User: How can a small binder grip a surface that mixes greasy side chains with exposed backbone groups, which give up hydrogen bonds to water when covered? The site is on an acetyltransferase-like protein from Rhodobacterales.

Target sequence: MAYLKAVFETGRNAANQSGYLSDVPDAKRRPHYPKGRTPMTTAIHLATPDDAPRLLTLIAAFHAECGIERSDEQRQAALMPLLQGSPLGAAWLFGPAKAPTGYTIITFGWSMEMGGMDAFIDELFIRPSVRKRGIASEVLMAISSSLAGVDVKALHLEVDRSDDATQRLYARAHFKLRDTCSLMTRLL

Starting minibinder: LKKSKEPNPELGGFSEEEVEARRVFIALFVKVRDNGGAGYELSEEDRAALAEALEVLKELKLRMR

Predicted structure:
């Protein structure tokens, strides 16, 4: 913990130049970045019921990519309570409101270990066409910083053990692997 | 007047108080994000509102554990 904090504080200064050296897309992809927006800046807004058709389209794309088999009706039934103000979680859309580039589903819990409210990234998706432009890293940093500012103690996620690239992305966003633990699930 | 603590079917079985606490929490999250993240100091009034919202959400999460 302490040694990593010191390294990342120095690396934070290097990250100001990292639009060239970090997860920023290669030069071939820079010409597609929207005019009037700086690189590494992504709009993030709370999804509302009016966003449901766009959000459900993104969720269906994510599930298809991951091999998650759900009907449109099942996805809608799971999503709508979150859009309608459920205390259990929220959905966020990234990029332009009418043409979002991705989404996340965040759920909230209470951790005795952490001494308060915590949060889980249940789903995180960026459209394939705009990947490798630093959007995921931007979103993770912005969400983490904002959650800390409202007294959330920890942000958790799951990542495949075989997905080294995604694990490195999360490590750059200050996530730590808990390598003595495994997730176990019992269907009820 | 305080929000109802009774479960409400139109709110997915959550109370008006619980949904309001979530609304307050999210509004303060947005305020922190818009003002530069964790380095931004919430006002005393906003900190009080956050603490009240978190207490309601704490009670909900403990009932669910």
């Amino acid at each position: 913990m302490a040694y990593l904090k010191a390294v990342f504080e120095t690396g934070r200064n290097a990250a100001n130049q990292s639009g060239y050296l970090s997860d920023v897309p290669d030069a071939k992809r820079r010409p597609h970045y929207p005019k009037g927006r700086t690189p590494m800046t992504t709009a993030i807004h709370l999804a509302t019921p009016d966003d449901a058709p766009r959000l459900l389209t993104l969720i269906a794309a994510f599930h298809a990519e991951c091999g998650i088999e759900r009907s449109d009706e099942q996805r809608q039934a799971a999503l709508m309570p979150l859009l309608q103000g459920s205390p259990l979680g929220a959905a966020w859309l990234f990029g332009p409101a009418k043409a979002p580039t991705g989404y996340t589903i965040i759920t909230f819990g209470w951790s005795m270990e952490m001494g308060g409210m915590d949060a889980f990234i249940d789903e995180l998706f960026i459209r394939p066409s705009v990947r490798k432009r630093g959007i995921a890293s931007e979103v993770l940093m912005a969400i983490s910083s904002s959650l800390a500012g409202v007294d959330v103690k920890a942000l958790h996620l799951e990542v495949d053990r075989s997905d080294d690239a995604t694990q490195r992305l999360y490590a750059r966003a200050h996530f730590k692997l808990r390598d003595t633990c495994s997730l176990m699930t019992r269907l009820l | 007047l305080k929000k109802s603590k009774e479960p409400n079917p139109e709110l997915g079985g959550f109370s008006e108080e619980e949904v309001e606490a979530r609304r307050v929490f999210i509004a303060l999250f947005v305020k922190v994000r818009d003002n530069g993240g964790a380095g931004y100091e919430l006002s005393e009034e906003d900190r009080a509102a956050l603490a009240e919202a978190l207490e309601v959400l704490k009670e909900l999460k403990l009932r669910m554990r």

Advisor: It has to balance nonpolar packing against the cost of burying polar groups, here using two helices and nearby loops. The structures and binding effects are all computed rather than measured, and may be mistaken. Each trial is compared with the parent sequence, the best design up to that point.

User: Does R to K at position 22 impair binding to the target?

Advisor: No; predicted binding is left intact. On the binder's first helix, R22 hydrogen-bonds to the backbone of target L82, S86 and G89. K22 keeps the latter two bonds, which suggests that the one to L82 is dispensable. With no clear gain, the parent sequence keeps R22.

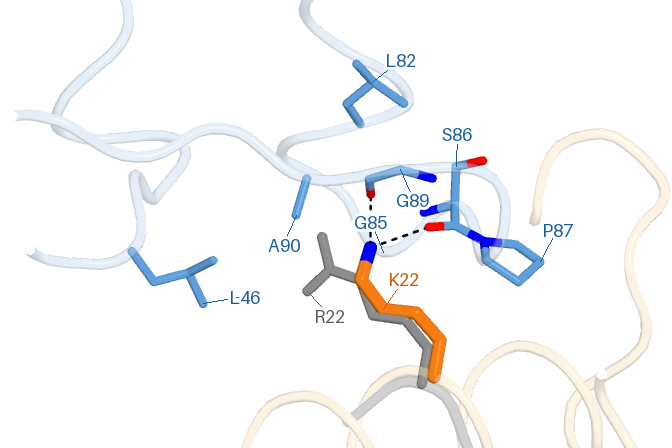
R to K at position 22, with the old side chain gray, the new one orange, and target residues including L82, S86 and G89 blue. Throughout, dashed lines are the polar contacts of just the one model drawn; the text goes by what most predictions agree on, which may be fewer bonds.

User: Is binding lower or higher after K to F at position 61?

Advisor: Much higher, as modelled. On the second helix, K61 hydrogen-bonds to the backbone of target P87 and F108 and lies against F108, G109 and W110. F61 gives up both bonds but keeps that packing and adds target M117. A flat ring probably suits this nonpolar patch better than a charge that is costly to bury. F61 is carried forward.

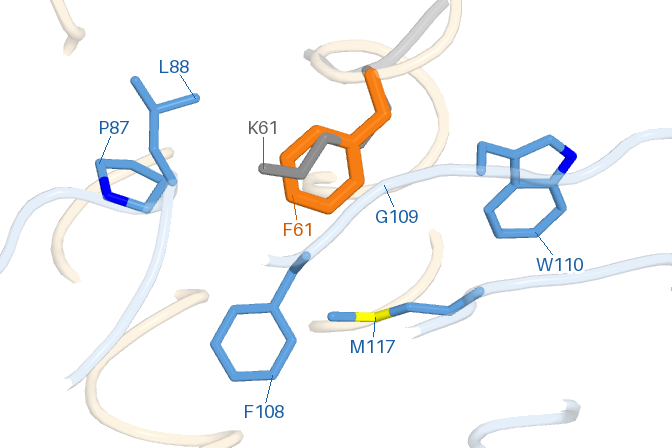
K to F at position 61, beside target F108, G109, W110 and M117.

User: Say what G to S at position 37, with A to I at position 38, does to the interaction.

Advisor: The pair loosens the predicted interaction. In the binder's connecting loop, A38 hydrogen-bonds through its backbone to target S145, whereas neither new residue holds a lasting contact. The loop may need glycine's flexibility or be hindered by a branched side chain, but this trial cannot separate the two. Neither is kept.

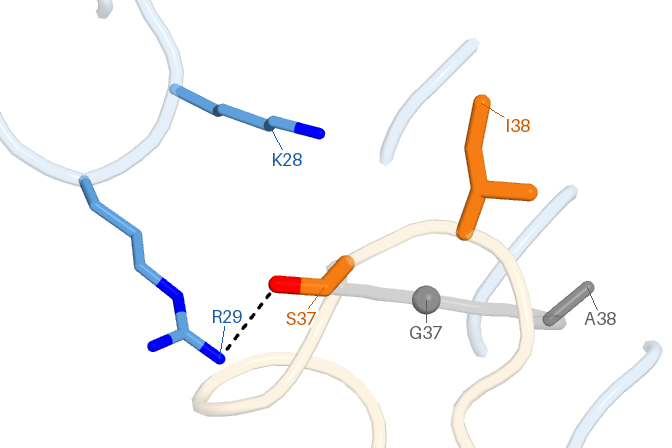
G to S at position 37 and A to I at position 38, with the old binder overlaid on the new pose and target K28 and R29 drawn.

User: Does V to F at position 19, with F to L at position 29, impair binding?

Advisor: No, it improves predicted binding. On the first helix, V19 only grazes the target, while F19 rests against target G85, S86 and P87. L29 retains the contacts of F29 with target W92, S146, L147 and V150. Added coverage of the target loop is a plausible cause, though neither substitution is isolated here. Both enter the parent sequence.

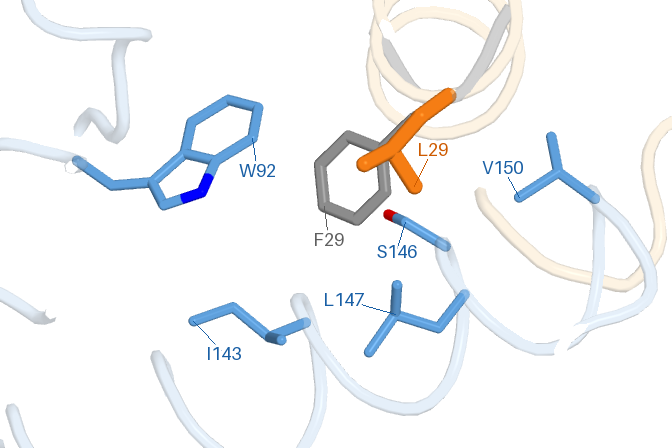
F to L at position 29, beside target W92, S146, L147 and V150.

User: Is binding lower or higher after L to S at position 50?

Advisor: Lower, in the prediction. L50 on the second helix leans on target V150, which serine scarcely reaches, and binder L54 also loses contact with target D151. A small polar group probably covers this greasy spot poorly. L50 stays.

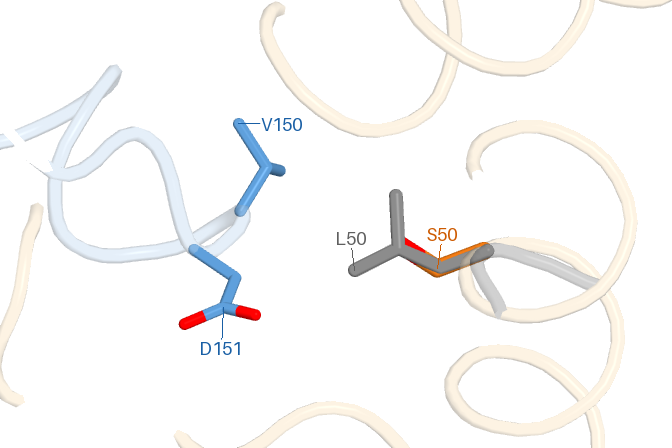
L to S at position 50, near target V150 and D151.

User: Say what A to K at position 38 does to the interaction.

Advisor: Nothing notable; the modelled interaction holds. K38 preserves the loop's backbone hydrogen bonds to target S145 and adds a contact with target A148. The backbone seems to matter more here than extra reach. A38 is retained.

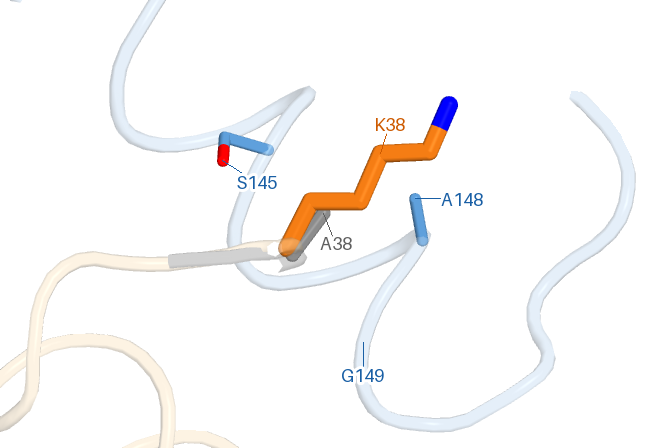
A to K at position 38, near target S145, A148 and G149.

User: Does F to D at position 25, with L to F at position 29, impair binding?

Advisor: Yes, predicted binding is severely impaired. In the parent sequence, F25 on the first helix nestles among target F108, M117, V150 and V152. The variant cannot be placed reliably, so its contacts are unknown. Since F29 is accommodated in the starting design, a charge in the nonpolar pocket is the likelier cause, although it is not tested alone. Both substitutions are dropped.

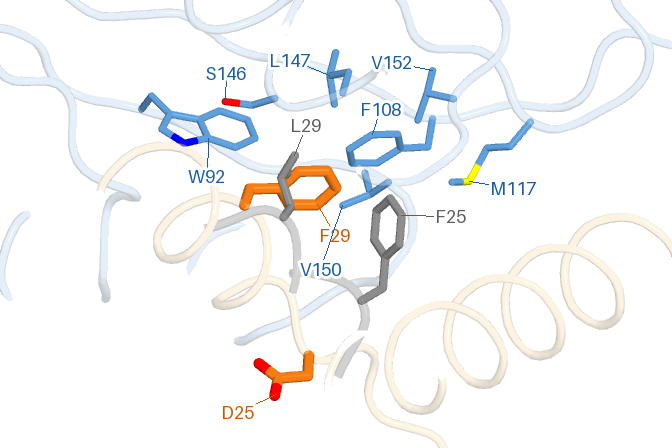
F to D at position 25 and L to F at position 29, with target W92, F108, M117 and V150.

User: Is binding lower or higher after R to E at position 33?

Advisor: Neither; it is predicted to be essentially the same. R33 on the first helix hydrogen-bonds to the backbone of target I44 and touches I44 and S146. E33 keeps only the S146 contact. Tolerance of a charge reversal suggests that the arginine brings little net benefit. The parent sequence is unchanged.

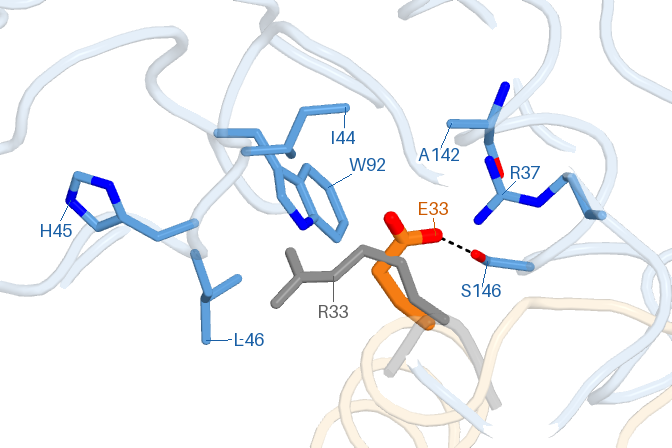
R to E at position 33, near target I44, W92 and S146.

User: Say what F to M at position 25, with V to N at position 32, does to the interaction.

Advisor: It greatly loosens the computed interaction. M25 still meets target F108, M117 and V150 but misses V152. Farther along the helix, V32 sits against target S146 and G149, which N32 merely brushes, and binder A38 loses a backbone hydrogen bond to target S145. Poorer pocket filling, a disturbed loop or both could be responsible. Neither substitution is kept.

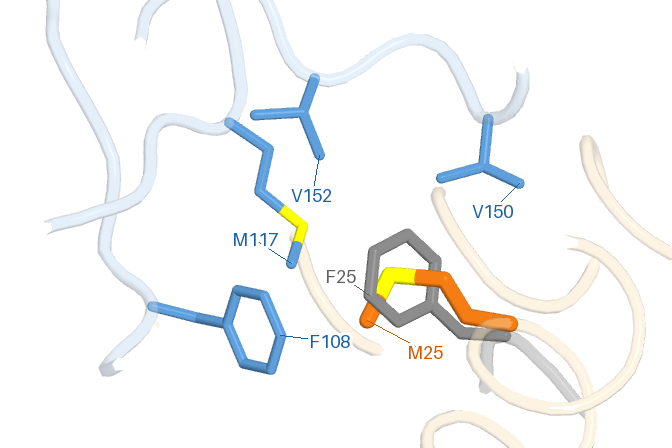
F to M at position 25, among target F108, M117, V150 and V152.

User: Does A to G at position 38, with F to I at position 61, impair binding?

Advisor: Yes, a large loss is predicted. G38 keeps the backbone hydrogen bonds to target S145 but loses the packing there. I61 touches target G109 and W110 without reaching F108 or M117. The missing ring may matter, but this trial alone cannot divide the effect. A38 and F61 remain.

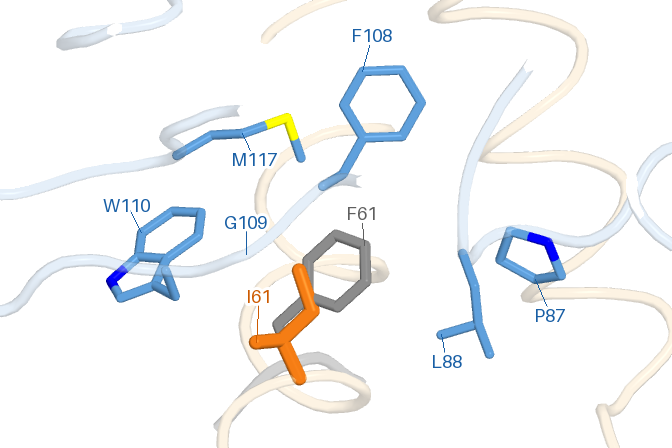
F to I at position 61, with target F108, G109, W110 and M117.

User: Is binding lower or higher after L to Y at position 62?

Advisor: Lower, as computed. Near the end of the second helix, L62 lies against target W110. Y62 keeps that contact and adds target M112, so the contacts do not explain the loss. L62 stays.

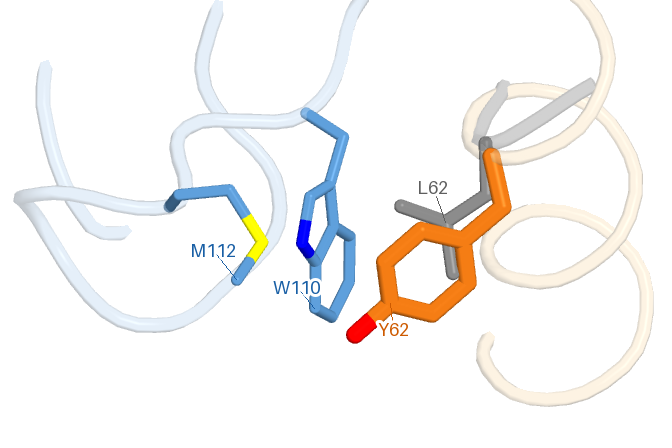
L to Y at position 62, beside target W110 and M112.

User: Say what A to S at position 38 does to the interaction.

Advisor: Nothing notable; the interaction is expected to hold. S38 keeps the backbone bonds to target S145 and adds another hydrogen bond to it, while binder R33 loses contact with target S146. The new bond may simply replace one to water. The parent sequence keeps A38.

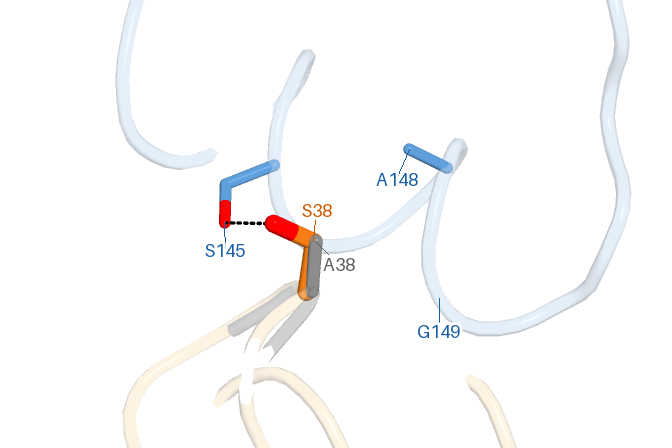
A to S at position 38, near target S145, A148 and G149.

User: Does F to A at position 19 impair binding?

Advisor: Yes, modelled binding is impaired. F19 covers target G85, S86 and P87, whereas A19 makes no persistent contact. This single substitution supports a role for the ring, probably as a broad surface against the target loop. F19 stays.

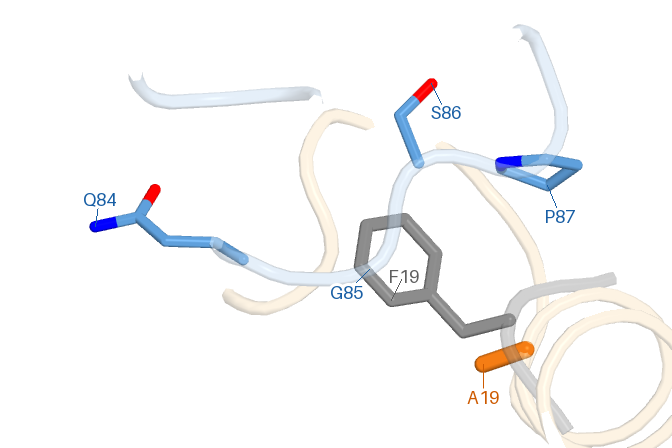
F to A at position 19, beside target G85, S86 and P87.

User: Is binding lower or higher after L to H at position 42?

Advisor: Neither; the prediction is essentially the same. L42 in the connecting loop hardly meets target G149, while H42 hydrogen-bonds to its backbone. Binder R33 again loses contact with target S146. A bond at the rim may barely repay the cost of displacing water. L42 is retained.

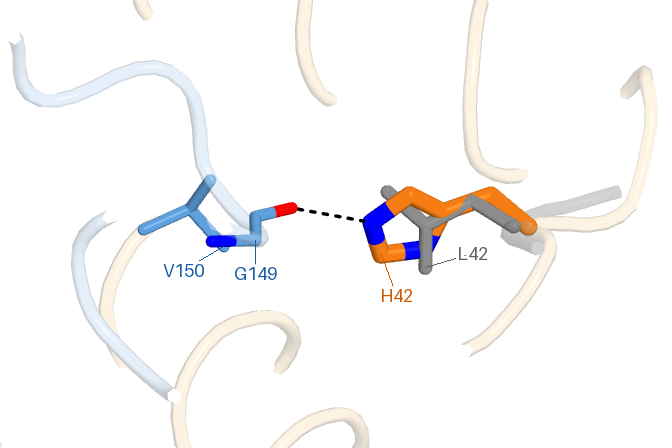
L to H at position 42, near target G149 and V150.

User: Say what R to M at position 33 does to the interaction.

Advisor: It tightens the predicted interaction. M33 gives up the hydrogen bond to target I44, keeps contact with I44 and S146, and gains W92 and I143. Binder I26 and V30 lose contact with target W92, and V30 picks up target L46. Since R and E perform alike here, the gain plausibly comes from fitting a flexible, uncharged chain among nonpolar neighbours. M33 is carried forward.

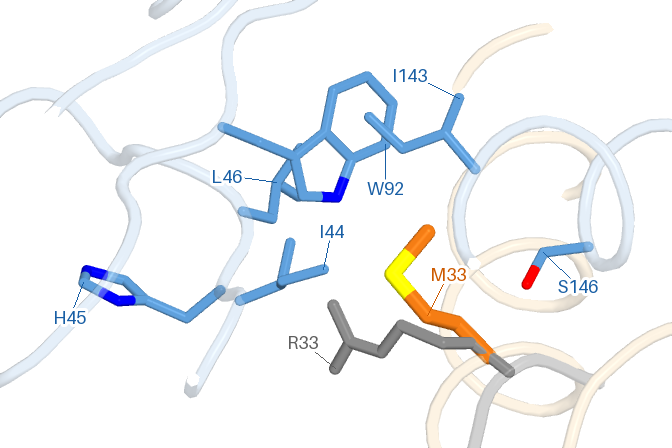
R to M at position 33, among target I44, W92, I143 and S146.

User: Does F to D at position 61 impair binding?

Advisor: Yes, binding is predicted to weaken. D61 touches target G109 and W110 and hydrogen-bonds to the W110 backbone, but loses F108 and M117. Binder F25 also parts from target M117, and binder L62 from target W110. One polar bond apparently cannot replace that packing. F61 stays.

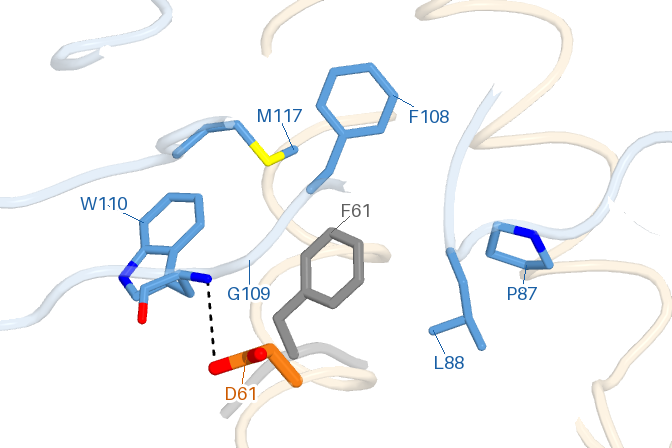
F to D at position 61, beside target F108, G109, W110 and M117.

User: Is binding lower or higher after F to I at position 61 on its own?

Advisor: Much lower, as modelled. I61 keeps target G109 and W110 but loses F108 and M117. Being nonpolar seems insufficient, since among K, D, I and F only the ring spans both of those residues. The contacts do not settle why isoleucine costs more than aspartate. F61 is retained.

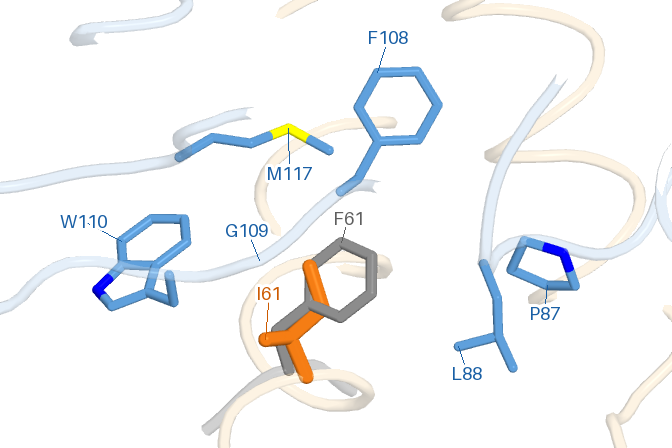
F to I at position 61, near target F108, G109, W110 and M117.

User: Which design comes out best overall?

Advisor: The one with V to F at position 19, F to L at position 29, R to M at position 33 and K to F at position 61. It is predicted to bind far better than the starting design, with a confidently modelled interface.

Final sequence: LKKSKEPNPELGGFSEEEFEARRVFIALLVKVMDNGGAGYELSEEDRAALAEALEVLKELFLRMR

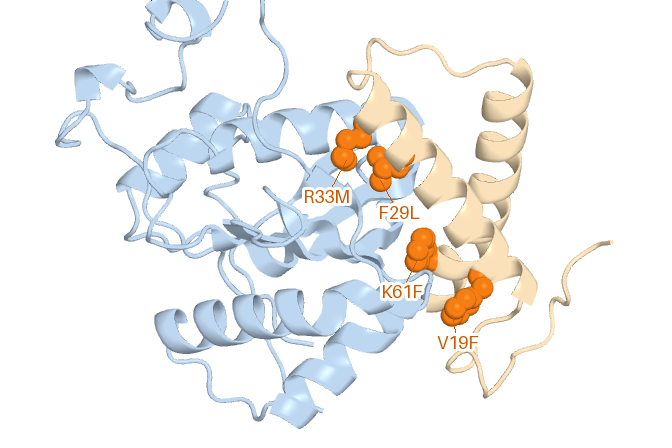
The whole final complex, with the target pale blue, the binder pale orange and the side chains that differ from the start as orange spheres.

User: What does this target want from a binder?

Advisor: The predictions favor well-fitted nonpolar side chains on both helices. They favor rings at three binder positions: F61 across target F108, W110 and M117, F19 against the target loop from G85 to P87, and F25 in the pocket lined by target F108, M117, V150 and V152, although F25 is only ever changed in paired substitutions. Binder position 33 prefers methionine to either charge tried, position 50 prefers leucine to serine, and position 29 accommodates L or F.

The favored design also keeps hydrogen bonds from binder R22 to the target backbone, where K serves about as well, and from the backbone of binder A38 to target S145, where K and S are tolerated. Extra hydrogen bonds at the rim bring no clear predicted gain. The predictions argue against replacing the rings with smaller or charged side chains, placing tyrosine at position 62, or making changes that pull the connecting loop away from target S145.